The target was a fibronectin type III domain-containing protein from Halosimplex; the sequence used may represent just one domain of it.

Target sequence: MERHEHADGDDGGARDRGTGGTAPVARAAPIGLTVDGTTAVTAALSWSGAPARTDHYNVYVDGAKRAEADRGRTRVALANLAPATTHSVGVTAVDGAGTESRPATARVTTDPVDPTAEEHS

The site consisted of a set of β-strands, their neighbouring loops and a short helical stretch near the C-terminus. The starting binder was a 65-residue minibinder that faced it with two helices.

Starting binder: DKIILTDKEKEEIYKIYKKIRKILLKMYAILVKKGDSKEVQMKMRKISQMLANLFNIYMDIVLDQ

The two are predicted to dock like this:
Amino acid sequence: MERHEHADGDDGGARDRGTGGTAPVARAAPIGLTVDGTTAVTAALSWSGAPARTDHYNVYVDGAKRAEADRGRTRVALANLAPATTHSVGVTAVDGAGTESRPATARVTTDPVDPTAEEHS
Amino acid sequence: DKIILTDKEKEEIYKIYKKIRKILLKMYAILVKKGDSKEVQMKMRKISQMLANLFNIYMDIVLDQ
């Protein structure tokens, strides 16, 4: 929560936390994050855009980094997910200096193991 | 330039992809029944990675990136 009850950051963004003078603006999250398909233990994600100067993307599942994607690649297949479970997924864009964006987030629910009933591609 | 496929070829690859995916999921389901030992979990993790790799290969072939 910013110093306002609103979360917009209308007055110039986050407060300065350690760099004097000119704190950089946080990198924008990737946009268009979608869940393209699931199995019992995998999920496929894609997204459509990210800020300029993106070097790669980090992909998180339930708060832990599980994958990366190179800068021209805006999709990922995640493995080793718990079955029949709703997972929180997130994708960040990282620039060449290592500055990581806020995450784009979504929820994905994996299929049950026994029936591979509804596979998506 | 990427792979150029007809609609019929894409459909054939999709059917093969689905068969391989189904086989891997069956293997996973069998191992789930063998308990939670470190050895079983390692093998299950490998199968799960193969499923993710299969999806990536399929998408790379059909989407022409």

All structures and binding outcomes described here were computed, not measured.

The binder's first helix lay against the target's Thr39, Val41 and Val113. Its second ran from the target's Asn80, across Ala79, Ala77 and Ala44, to Arg73 and Arg75. Each mutant was built on and compared with the baseline, the best design up to that point.

## Mutant 1

A52E with Q65N gave a large predicted loss, and the baseline stood. The binder's Ala52 had rested against the target's Ala77 and Ala79, while its terminal Gln65 had no stable partner. The mutant could not be placed reliably on the target. A plausible cause was the cost of burying a larger, charged side chain against two methyl groups.

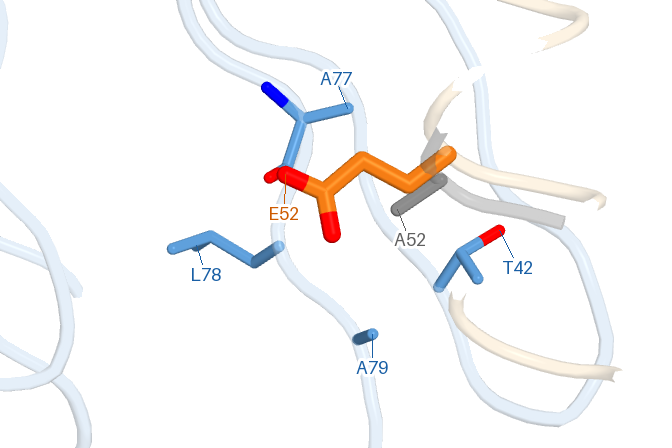
A52E beside the target's Ala77 and Ala79, with the old side chain gray, the new one orange and target residues blue. Only one of the repeated predictions is pictured each time, with dashes for its possible hydrogen bonds; the description keeps to bonds found in a majority of the models.

## Mutant 2

R21F with L51N was predicted to bind far worse and was dropped. The binder's Arg21 had leaned on the target's Thr39, and its Leu51 had only grazed Val41 and Thr42. No dependable binding arrangement emerged. Asparagine is polar and a poor helix former, so it may have weakened the second helix, but the two effects could not be separated.

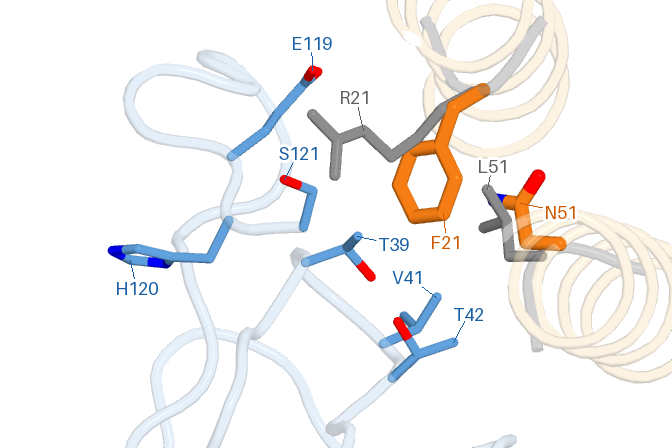
R21F and L51N, overlaid on the baseline's pose, near the target's Thr39, Val41 and Thr42.

## Mutant 3

M59F came out ahead in the prediction and became the baseline. Methionine and phenylalanine both lay against the target's Arg75, so the partner was unchanged. A flat, rigid ring probably offered the arginine a broader surface, and aromatic rings can also attract its positively charged guanidinium group.

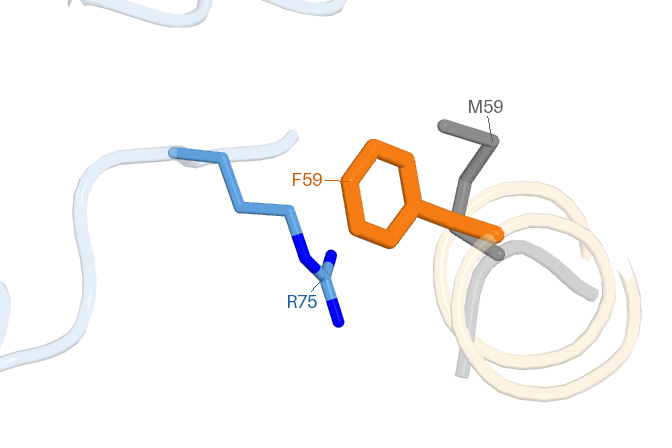
M59F beside the target's Arg75.

## Mutant 4

A52L with F59Q was a much poorer predicted binder and was not kept. Leu52 still met the target's Ala77 and Ala79, and Gln59 its Arg75, but the binder shifted. Its Ser48 exchanged a hydrogen bond to the target's Val41 backbone for one to Asn80. Its Asp60 lost the salt bridge to the target's Arg75, while its Asp64 gained one to Arg73. Extra bulk at 52, removal of the ring at 59, or both may have been responsible.

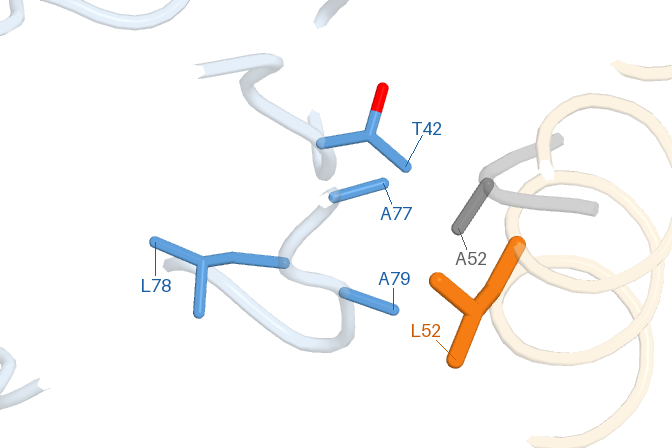
A52L beside the target's Thr42, Ala77, Leu78 and Ala79.

## Mutant 5

For L25F with S48V, the predicted effect was strongly negative, and the pair was discarded. The binder's Leu25 had covered the target's Thr39, and its Ser48 had hydrogen-bonded to the backbone of Val41 and Asn80. The mutant's placement was uncertain. Valine has no hydroxyl to satisfy those backbone groups, although the larger ring at 25 may also have interfered.

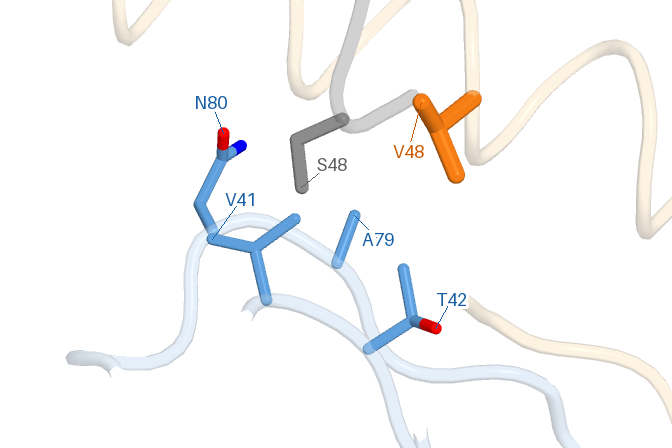
S48V, overlaid on the baseline's pose, near the target's Val41 and Asn80.

## Mutant 6

Q49N with F55M produced a predicted gain, and both entered the baseline. Gln49 had only brushed the target's Ala79, whereas the shorter Asn49 hydrogen-bonded to its Asn80. Phe55 had sat on the target's Ala44, and Met55 spread across Gly37, Ala43 and Ala44. A flexible chain may have followed this surface of small residues more closely than a ring could. Either substitution could have supplied the gain.

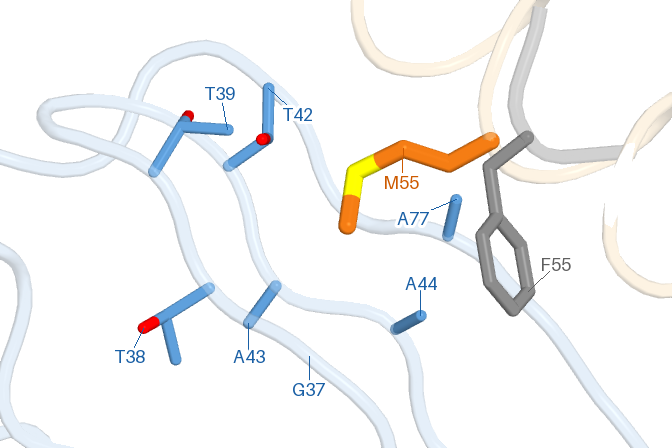
F55M near the target's Gly37, Ala43 and Ala44.

## Mutant 7

R45M left predicted binding about the same, so arginine stayed. Both side chains lay against the target's Asn80. That contact apparently relied on the length of the side chain more than on its positive charge.

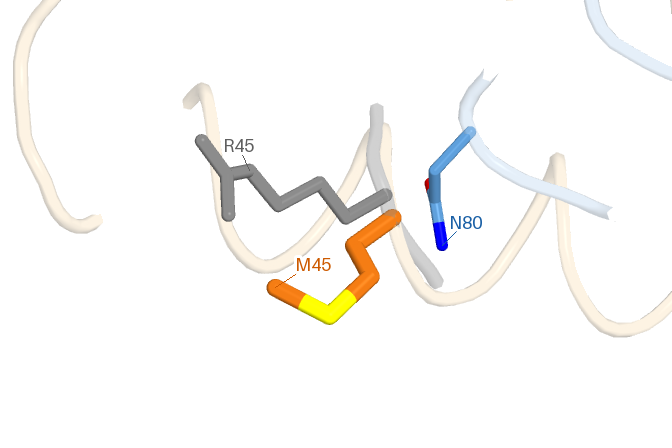
R45M beside the target's Asn80.

## Mutant 8

I57L with L63M made no clear difference to the prediction and was not adopted. Neither residue at 57 engaged the target steadily, and both at 63 merely skimmed the target's Arg75. These were conservative hydrophobic exchanges outside the main interface.

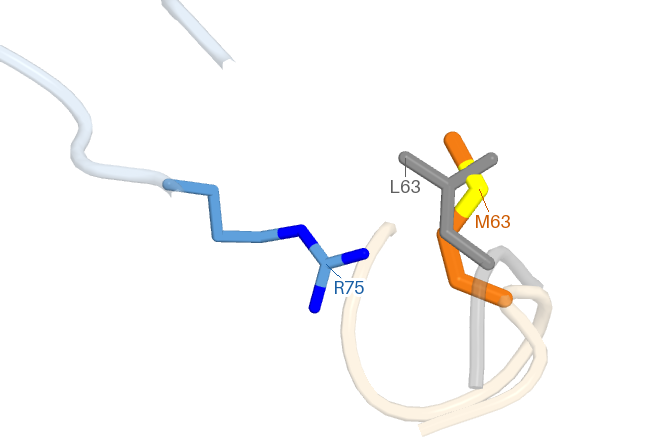
L63M near the target's Arg75.

## Mutant 9

F59I came out far behind in the prediction, and phenylalanine was retained. In this baseline, Phe59 lay against the target's Asp36 and Ala44; Ile59 met Arg75 and Val76 instead. The binder's Ser48 again traded the target's Val41 backbone for a bond to Asn80, its Met55 moved from Gly37 toward Thr42, and its Arg45 left Asn80. Hydrophobicity alone was therefore insufficient at 59: a short, β-branched side chain probably lacked the ring's reach and flat face.

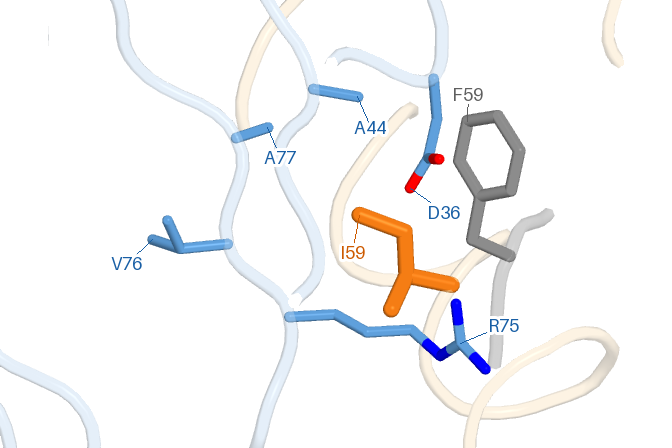
F59I among the target's Asp36, Ala44, Arg75 and Val76.

## Mutant 10

L51D with D60E brought a large predicted loss and was set aside. Asp51 gained a hydrogen bond to the target's Thr42, which leucine had hardly reached. However, Asp60 had formed salt bridges with the target's Arg73 and Arg75, and the longer Glu60 simply touched Arg73. The binder's Met55 also left the target's Gly37 and Ala44, and its Arg21 left Thr39. Keeping the negative charge had not preserved the ion pairs, though Asp51 may have shared in the disruption.

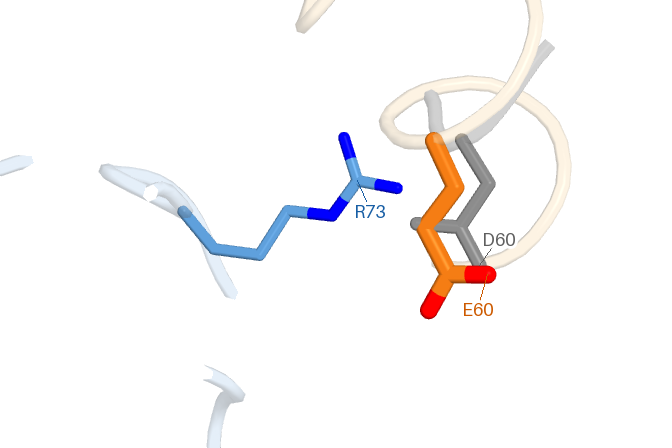
D60E near the target's Arg73, with the earlier binder overlaid on the new pose.

## Mutant 11

M44R with L63M was a better predicted binder and became the baseline. Position 44 had no steady partner before or after, and position 63 remained at the fringe of the target's Arg75. The contacts did not explain the gain. L63M had shown no benefit alongside I57L, which hinted at Arg44, but M44R was never tested alone.

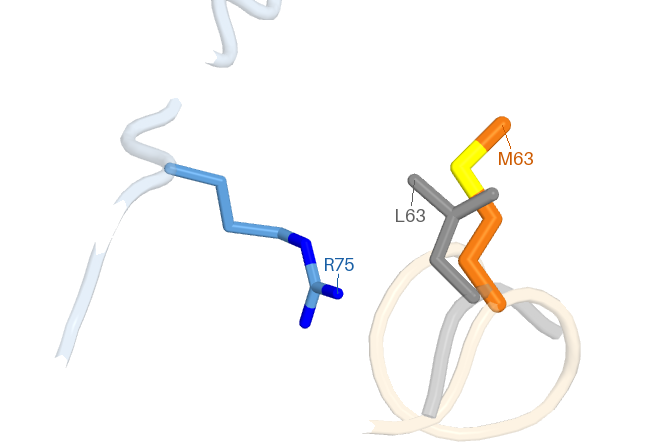
L63M near the target's Arg75.

## Mutant 12

R21D with L25P was predicted to bind much worse, and neither was kept. The short Asp21 scarcely reached the target's Thr39, on which arginine had rested, while Pro25 preserved leucine's contact with that threonine. Proline lacks the backbone NH needed for helical hydrogen bonding, so a distorted first helix may have compounded the lost reach.

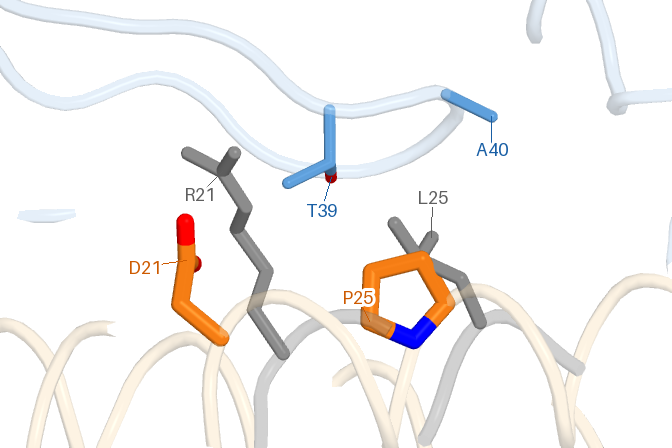
R21D and L25P near the target's Thr39 and Ala40.

## Mutant 13

Q65N had essentially no predicted effect, and the baseline was unchanged. Gln65 had no regular partner, and Asn65 only glanced off the target's Arg75. Although the baseline had changed since mutant 1, this tolerance pointed to A52E as the likelier cause of that earlier loss.

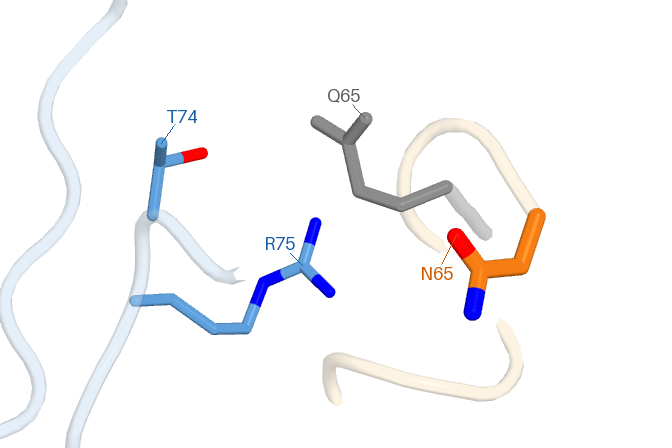
Q65N near the target's Thr74 and Arg75.

## Mutant 14

R45Q with D64N came out level in the prediction and was not carried forward. Gln45 kept arginine's contact with the target's Asn80, and Asn64, like aspartate, stayed marginal to its Arg75. Neither charge appeared essential, in agreement with R45M.

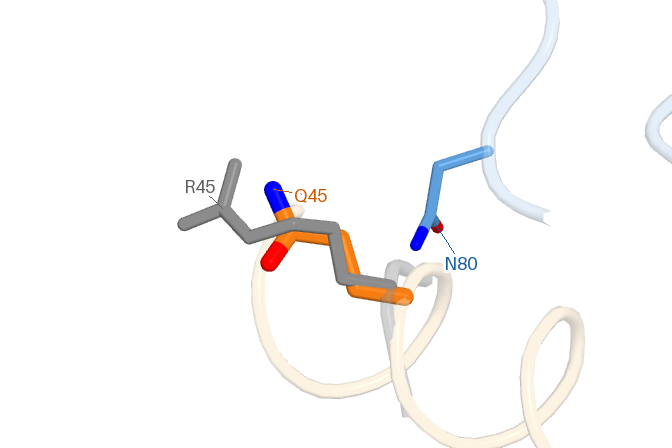
R45Q beside the target's Asn80.

## Mutant 15

M63K was predicted to bind about as well as the baseline, so methionine remained. Met63 had grazed the target's Arg75, whereas Lys63 formed a salt bridge with its Asp36. At the edge of an interface, such a pair may gain little over the interactions both charges already have with water.

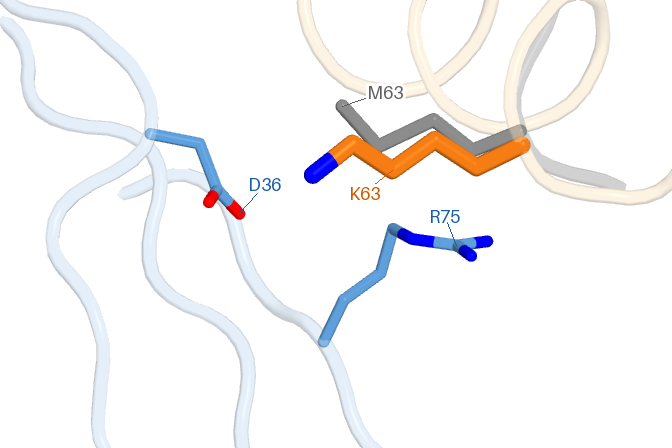
M63K near the target's Asp36 and Arg75.

## Mutant 16

For K26I with Y28F, the predicted effect was neutral, and the baseline stood. Lys26 had lain against the target's His120, while Ile26 only brushed Ala117. Phe28 kept tyrosine's contact with the target's Val41 but lost the one with Val113. The lysine contact and the tyrosine hydroxyl thus seemed dispensable.

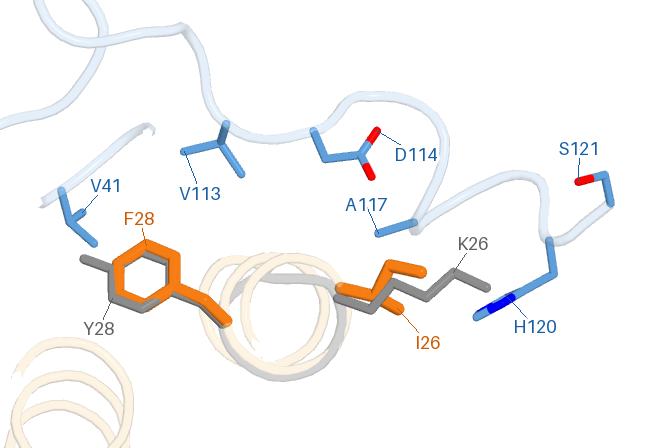
K26I and Y28F near the target's Val41, Val113, Ala117 and His120.

## Mutant 17

N49L with A52V fell far behind in the prediction and was rejected. Leu49 gave up the hydrogen bond to the target's Asn80 and hardly reached Ala79. Val52 added the target's Thr42 and Leu78 to alanine's partners, but the binder's Asn56 lost its hydrogen bond to the Ala77 backbone, and its Met55 left Gly37 and Ala43. Valine may have wedged the helix away from the strands, although its effect was not isolated.

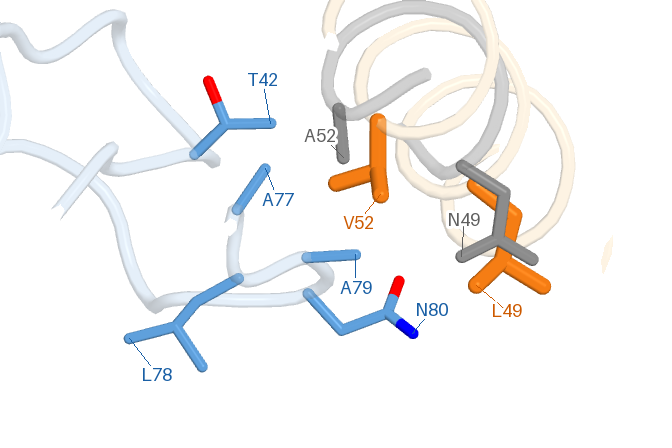
N49L and A52V near the target's Thr42, Ala77, Ala79 and Asn80.

## Mutant 18

R21E with F59D gave a large predicted loss and was not kept. Glu21 still lay against the target's Thr39. Asp59 abandoned the ring's partners, the target's Asp36 and Ala44, and touched Arg75 without a salt bridge. The binder's Asn56 lost its bond to the target's Ala77 backbone, and its Met55 slid from Gly37 toward Thr42 and Ala77. Losing the ring probably contributed, as with F59I, but the charge reversal at 21 may also have mattered.

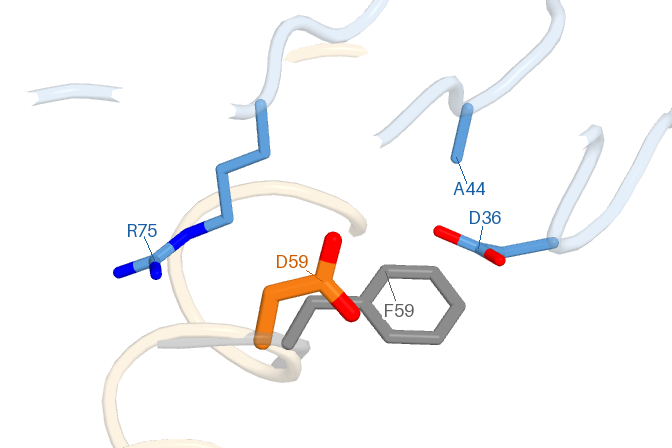
F59D near the target's Asp36, Ala44 and Arg75.

## What the predictions favored

The best design was mutant 11, carrying M44R, Q49N, F55M, M59F and L63M. It was predicted to bind far better than the starting binder, and its interface was modelled with confidence.

Final binder: DKIILTDKEKEEIYKIYKKIRKILLKMYAILVKKGDSKEVQMKRRKISNMLANLMNIYFDIVMDQ

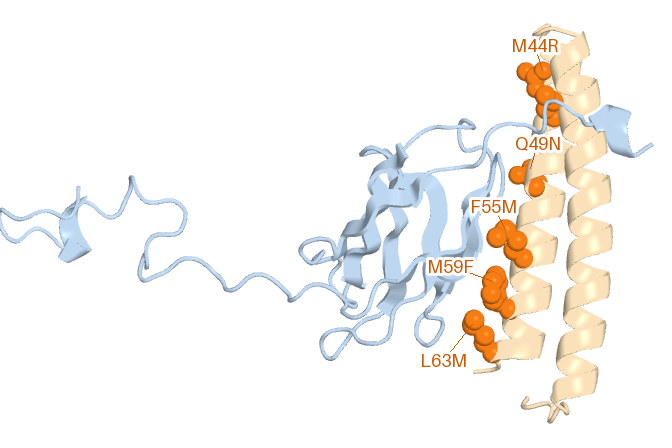
The final complex, with the target pale blue, the binder pale orange and side chains that differ from the start as orange spheres.

The predictions favored a second helix fitted closely to the target's strands. The clearest preference was phenylalanine at binder position 59, which ended up against the target's Asp36 and Ala44. Evidence from paired substitutions supported a small alanine at 52, opposite the target's Ala77 and Ala79, and a flexible methionine at 55, over its Gly37, Ala43 and Ala44.

Short polar side chains surrounded this core. The binder's Ser48 bonded to the target's Val41 and Asn80 backbone, its Asn49 to Asn80, and its untested Asn56 to the Ala77 backbone, while its Asp60 paired with Arg73 and Arg75. On the first helix, the predictions favored keeping Arg21 and Leu25 over the target's Thr39, and either aromatic residue tried at 28 served against its Val41. Binder positions 26, 45, 57 and 63 to 65 appeared tolerant.

The predictions argued against removing the ring at 59 and, less directly, against enlarging 52, removing the hydroxyl at 48, lengthening Asp60, placing polar residues at 51 or putting proline in the first helix. Added contacts brought no predicted benefit when they came at the expense of the existing fit.